Tuning a minibinder against thiaminase II

This site on thiaminase II from Flavobacteriaceae posed a problem of mixed chemistry. Its helices and loops placed hydrophobic side chains among acids, lysines and amides, so a binder had to cover nonpolar surface while compensating polar groups for the water it displaced.

Target sequence: MTWSDKSWETIKPIFNSILKMSFIQELMNGNLNKEKFKFYMQQDSKYLENFGKTLSLLASKSYDVKETISLIHFAETAIIAERELHEFYFKDFNIVPSNVIEPVIHHYTSHIKAVSSFESVEIGMASVLPCFWIYKKVGEYIYENQKSKNNPYQKWIDTYAGNDFDLVVKEAIDICDNFALNASTKIQARMTEVFITSTRLEFEFWDSSYQIKKWKKFKK

Starting binder, 88 residues with two helices: MREELASFFRRLARSFAYLLRRLRTDLRLARLEARSGGRSPGELARAEAALRREFLAELARSIAKILRRFRRDVERALEDSGSRRRSR

Modelled complex:
Amino acid sequence: MTWSDKSWETIKPIFNSILKMSFIQELMNGNLNKEKFKFYMQQDSKYLENFGKTLSLLASKSYDVKETISLIHFAETAIIAERELHEFYFKDFNIVPSNVIEPVIHHYTSHIKAVSSFESVEIGMASVLPCFWIYKKVGEYIYENQKSKNNPYQKWIDTYAGNDFDLVVKEAIDICDNFALNASTKIQARMTEVFITSTRLEFEFWDSSYQIKKWKKFKK
Amino acid sequence: MREELASFFRRLARSFAYLLRRLRTDLRLARLEARSGGRSPGELARAEAALRREFLAELARSIAKILRRFRRDVERALEDSGSRRRSR
Repeated sequence: MTWSDKSWETIKPIFNSILKMSFIQELMNGNLNKEKFKFYMQQDSKYLENFGKTLSLLASKSYDVKETISLIHFAETAIIAERELHEFYFKDFNIVPSNVIEPVIHHYTSHIKAVSSFESVEIGMASVLPCFWIYKKVGEYIYENQKSKNNPYQKWIDTYAGNDFDLVVKEAIDICDNFALNASTKIQARMTEVFITSTRLEFEFWDSSYQIKKWKKFKK
Repeated sequence: MREELASFFRRLARSFAYLLRRLRTDLRLARLEARSGGRSPGELARAEAALRREFLAELARSIAKILRRFRRDVERALEDSGSRRRSR
């Protein structure tokens, strides 16, 4: 039983909760309020910028040339996918880029950057894995259960349900499992811990997007 | 139908491009390792054959998945058309 198999079983209750979230259900049905999706896309743009840099850092820390090349490609693809998907929706929804990283994305980006900077590459890779794996699983769920493809959010759905993304996710999982095979039980346990934390932050991201959760204003 | 067929070819092209890029990288790395004295010509040939077999296996799995999705998309489109006719 691989590290990834055990780790998925651990977060499966969180994943099942994600599937039931109002944001996910309304996106699937095509009736998600456009202002909530605009907020989500603004914050996702900030996340993906940091995610690409984190993947570049992990590439520099990796052991094998093949791992290094794969992680460089992941970083490149993250940046390109950000450009394509976001350019579409920023234009179509008239989204103005935000200058503010709101609390949940601040937490999520700080988490993956701190782990990837201060801890081993195995642990860092596990911290970024949910951005691949959870998105694939959610995209697949939506694609299989949506009643109509006439959906303003269909380009988002098609991106994460795509077989090309599935291939990327499979490779990211394989890298984590190879790291775990050669890691101490202490490192494997820490890999699982940060994987769980990032999975919780995916939930928090969609929850905060549904609420349009911003920094609290100070009151005098 | 036109939308379903366009989606099928787009998915196939993206998957093929990803797998081909990976194969080219893996083959290049295998050849460079052999040049640095790590492998005999026979060992390199076996490594290359294994990489090509894995490419073909993954491509076949991708095609099968993409075909299943195409069939479901067509079935959904036909169901929607049938529902509109019955509702009249």

Every structure and binding effect described here was computed rather than measured. Each round applied two mutations to the incumbent, the best design so far.

Round 1 introduced T25F and I66N. Binder T25 had rested against target I69, and binder I66 against target N163. The variant ranked far worse, and its placement on the target was too uncertain to assign contacts. Added bulk at 25 or lost hydrophobicity at 66 could have been responsible.

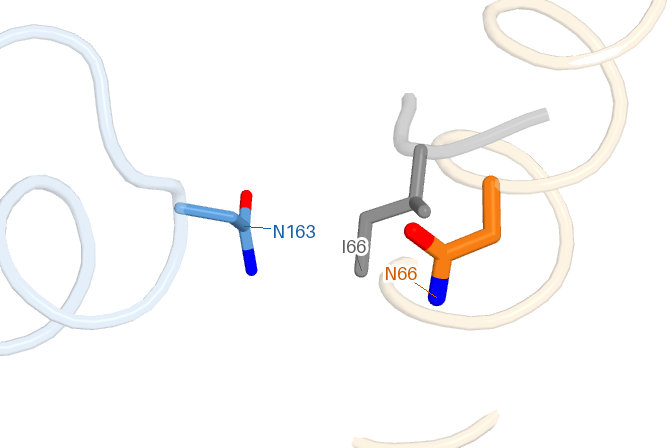
I66N near target N163, overlaid on the earlier design's pose, with the old side chain gray, the new one orange and the target blue. The close-ups each come from a single predicted structure, whose polar contacts are dashed; the text goes by what most predictions agree on, which may be fewer bonds.

In round 2, K65V and D73V replaced a lysine that formed salt bridges with target E140 and D166, and an aspartate that paired with target K149 and hydrogen-bonded to Y143. Predicted affinity decreased. The valines only grazed target N163 and Y143, respectively, and binder R11 and R76 lost their hydrogen bonds to Y143. Short nonpolar groups apparently could not replace this polar network.

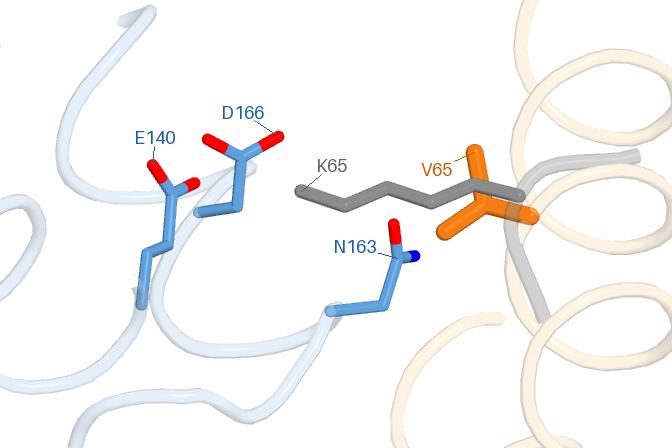
K65V with target E140, N163 and D166.

Round 3 tried R21Y and L29V. Binder R21 had engaged target H73 and E76, while L29 lay across target V65, K66 and I69. The design ranked about level, so the incumbent stayed. The tyrosine still leaned on H73 and the valine reached only V65, suggesting that neither the E76 salt bridge nor leucine's full reach was essential.

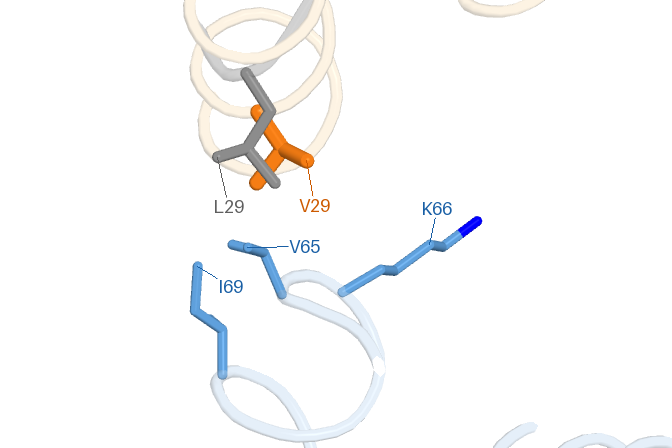
L29V with target V65, K66 and I69.

Round 4 combined R21W, again replacing the partner of target H73 and E76, with R72L, which removed a salt bridge to target E144. This design ranked better and became the incumbent. W21 covered target I69 and H73, and L72 met target Y143. Binder R22, E58 and R76 also gained contacts with target S70, K170 and Q146, respectively. Burying nonpolar surface probably outweighed the lost salt bridges, which water tends to weaken.

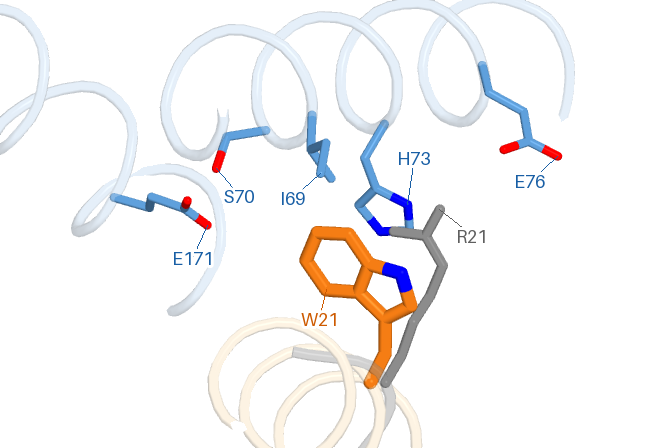
R21W with target I69, S70, H73, E76 and E171.

R22A and L29F followed in round 5. Binder R22 had a hydrogen bond to target S70 and a salt bridge to E171, and L29 sat on the target's V65 patch. Predicted affinity was much lower. Phenylalanine kept leucine's partners, whereas alanine made no lasting contact. That pointed to the missing arginine, although the ring's bulk may have contributed.

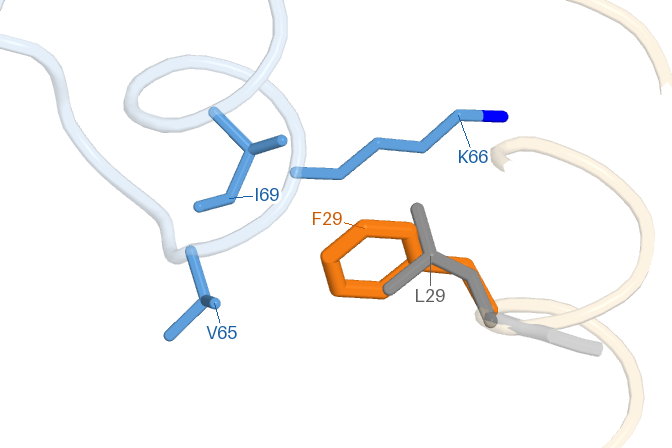
L29F with target V65, K66 and I69.

Round 6 made L20A and S87R, at binder positions with no persistent target partner. Predicted affinity was essentially unchanged, and neither mutation was kept. The new residues also stayed out of the interface, the likely explanation.

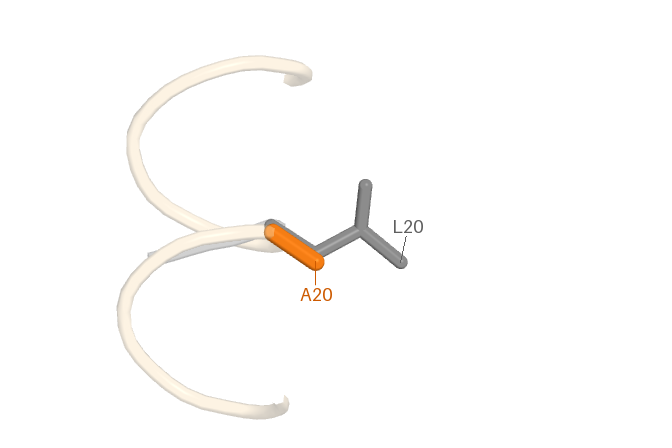
L20A, with no target residue close enough to draw.

Round 7 brought L29K and E58K. Binder L29 had covered the V65 patch, while E58 touched target L167 and paired with K170. The variant scored far below the incumbent. K29 reached only V65, and K58 lost both partners. Since valine's similarly limited contact at 29 had been tolerated, charge seemed the likelier problem, with lysines now near target K66 and K170.

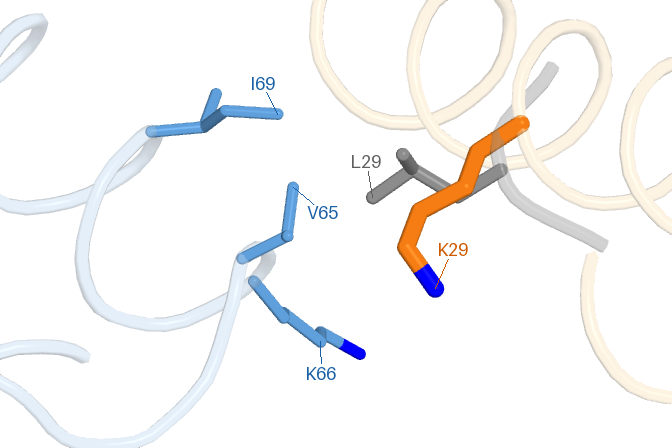
L29K with target V65, K66 and I69.

Round 8 tested R11N and R69I. Binder R11 sat near the like charge of target K149, and R69 lay against target Y143 while hydrogen-bonding to the A161 backbone. The ranking hardly moved, and the incumbent remained. N11 had no stable partner, and the isoleucine kept only the Y143 contact. Either the backbone bond mattered little or relief of repulsion offset its loss.

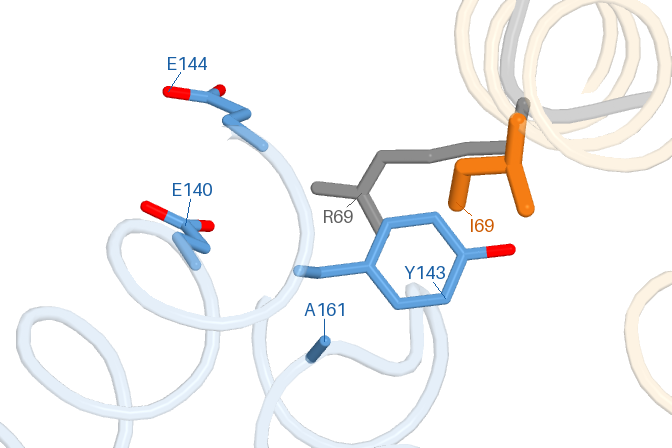
R69I with target E140, Y143, E144 and A161.

In round 9, S15H and D26E altered a serine hydrogen-bonded to target N163 and an aspartate paired with target K66. Predicted affinity decreased sharply. E26 preserved the salt bridge, and H15 touched target N163, D164 and L167. However, binder I66 lost its contact with N163, and the hydrogen bond from binder S62 shifted to a backbone one. Histidine may have crowded a closely fitted spot, disturbing its neighbours even as it added contacts.

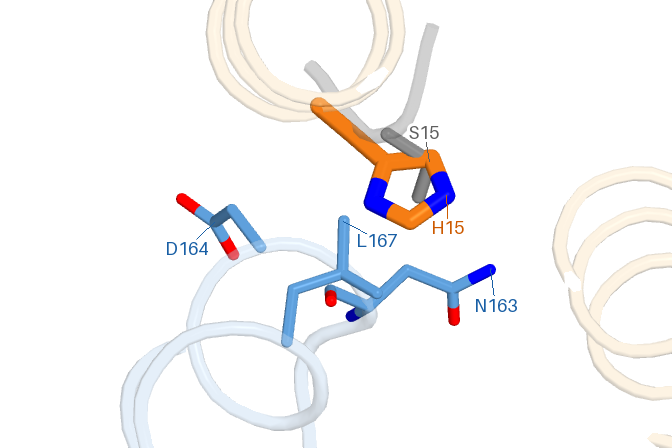
S15H with target N163, D164 and L167.

Round 10 paired the reversion W21R with R61K. The tryptophan had covered target I69 and H73, while binder R61 had no regular partner. The design ranked worse. R21 regained target E76 but left I69, and binder R22 lost its bond to S70 while E58 lost its target contacts. Because R61K was conservative, this supported a preference for tryptophan at 21.

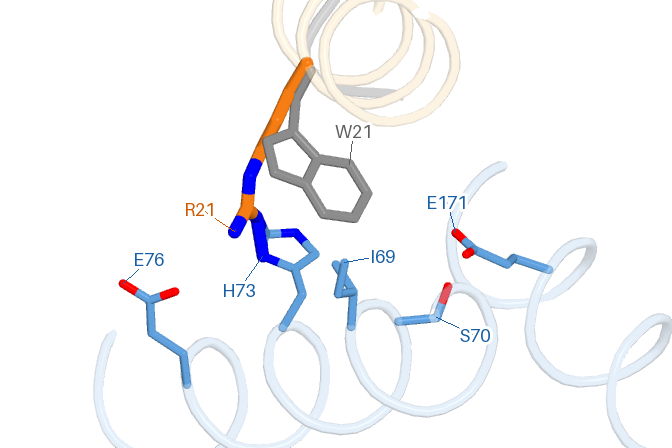
W21R with target I69, S70, H73, E76 and E171.

Round 11 applied I66A and R69P, where the isoleucine had touched target N163 and the arginine target Y143 and A161. The result ranked far worse. Proline still met Y143, but alanine scarcely reached N163, and binder S15 and S62 lost their original hydrogen bonds to it. Lost packing, a helix distorted by proline, or both could have loosened this region.

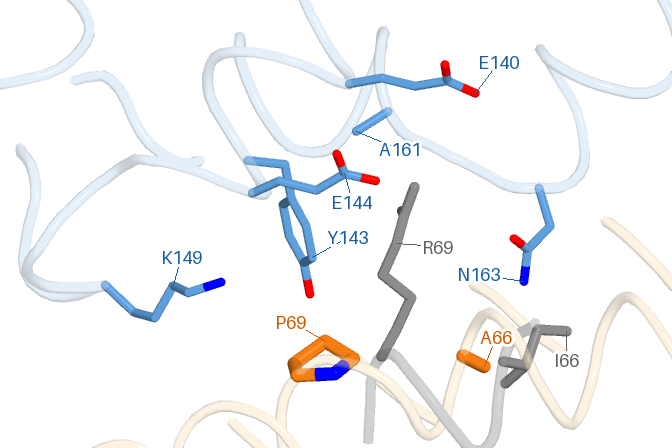
R69P and I66A with target E140, Y143, E144, K149, A161 and N163.

S15N and R69M, in round 12, changed the serine bonded to target N163 and the arginine beside target Y143 and A161. Predicted affinity was lower. N15 still bonded to N163 and M69 touched both Y143 and A161, though binder E58 lost its salt bridge to target K170. These largely preserved contacts did not clearly explain the decline.

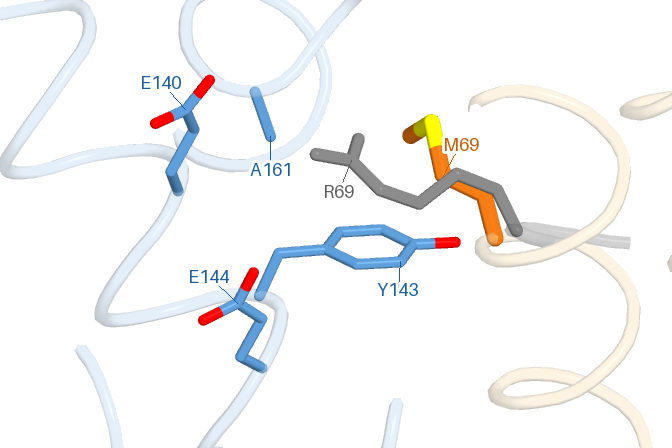
R69M with target E140, Y143, E144 and A161.

Round 13 introduced S7H and R11Q. Binder S7 had no sustained contact, and R11 lay near the positive target K149. The variant scored above the incumbent and replaced it. H7 settled against target D158, while Q11 lay on target G162 and hydrogen-bonded to D164 and the N163 backbone. Glutamine's extra length plausibly reached partners that asparagine had missed in round 8, but its contribution could not be separated from that of H7.

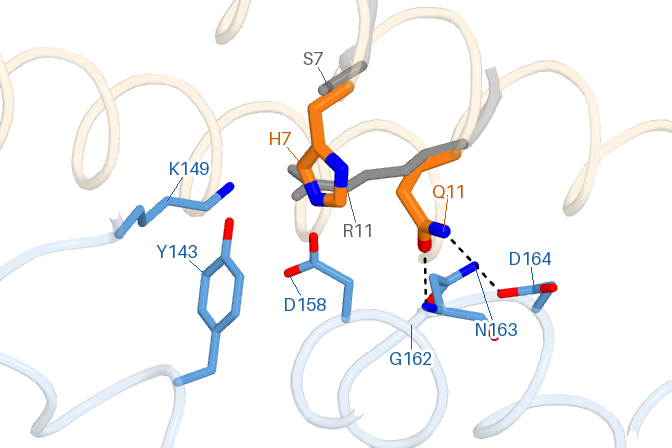
R11Q and S7H with target Y143, K149, D158, G162, N163 and D164.

Round 14 tried R22Y and R69E. Binder R22 had engaged target S70 and E171, and R69 target Y143 and A161. This design ranked worse than the new incumbent. Y22 bonded to target H73 and touched E171 without a salt bridge, and E69 kept Y143 but lost A161. Binder T25 and L29 also slipped off target I69 and V65, respectively. Removing positive charge near the target's acids may have been costly.

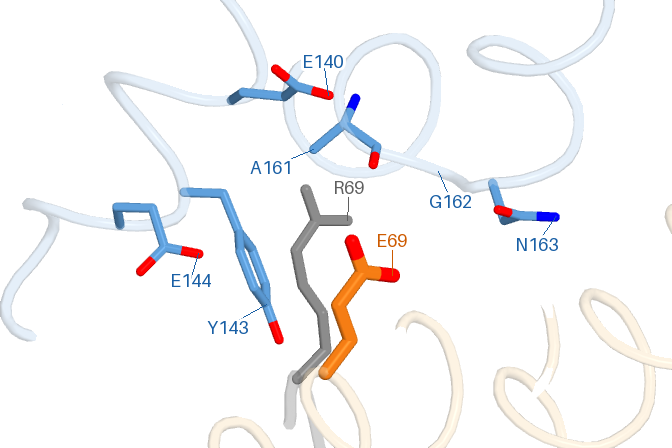
R69E with target E140, Y143, E144, A161, G162 and N163.

In round 15, S15E and R69V again replaced the partners of target N163 and of Y143 and A161. Predicted affinity was far lower, and no reliable binding arrangement emerged. Given that the similar isoleucine had been tolerated at 69, suspicion fell on the glutamate, a larger, negative group near target D164.

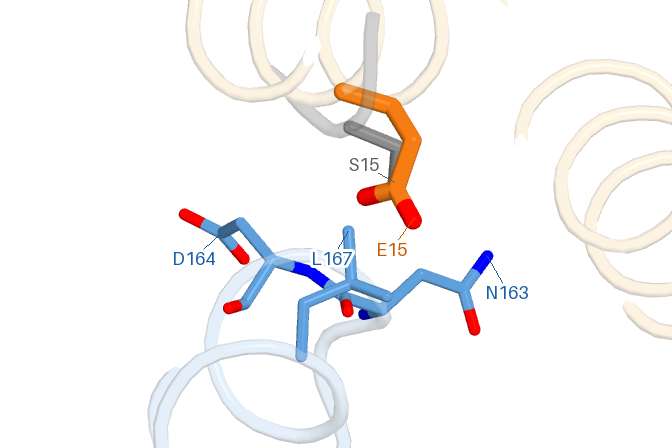
S15E with target N163, D164 and L167.

The best design was that of round 13, carrying S7H, R11Q, R21W and R72L. It ranked far better than the start, with a confidently predicted interface.

Final sequence: MREELAHFFRQLARSFAYLLWRLRTDLRLARLEARSGGRSPGELARAEAALRREFLAELARSIAKILRRFRLDVERALEDSGSRRRSR

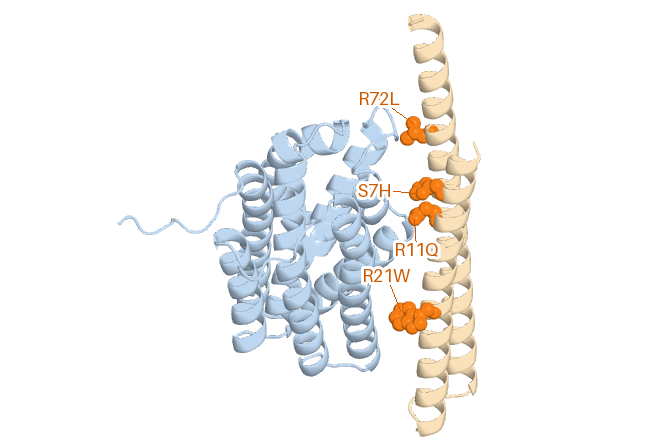
The final complex, with the target pale blue, the binder pale orange and the side chains changed from the start as orange spheres.

Overall, the predictions favored hydrophobic cover where the target offered it: tryptophan at binder position 21 over target I69 and H73, together with leucine at 72 against Y143. Along target D158 to D164, they favored histidine at 7 combined with glutamine at 11, and a small serine at 15 joining binder S62 and I66 around N163. They also favored keeping complementary charges, with binder R22 facing target E171, E58 facing K170, K65 facing E140 and D166, and D73 facing K149. Positions 29 and 69 appeared to tolerate valine and isoleucine, respectively.

The changes to avoid, all inferred from paired mutations, were larger residues at 15, small or polar ones at 66, proline within the second helix, and removal or reversal of those complementary charges.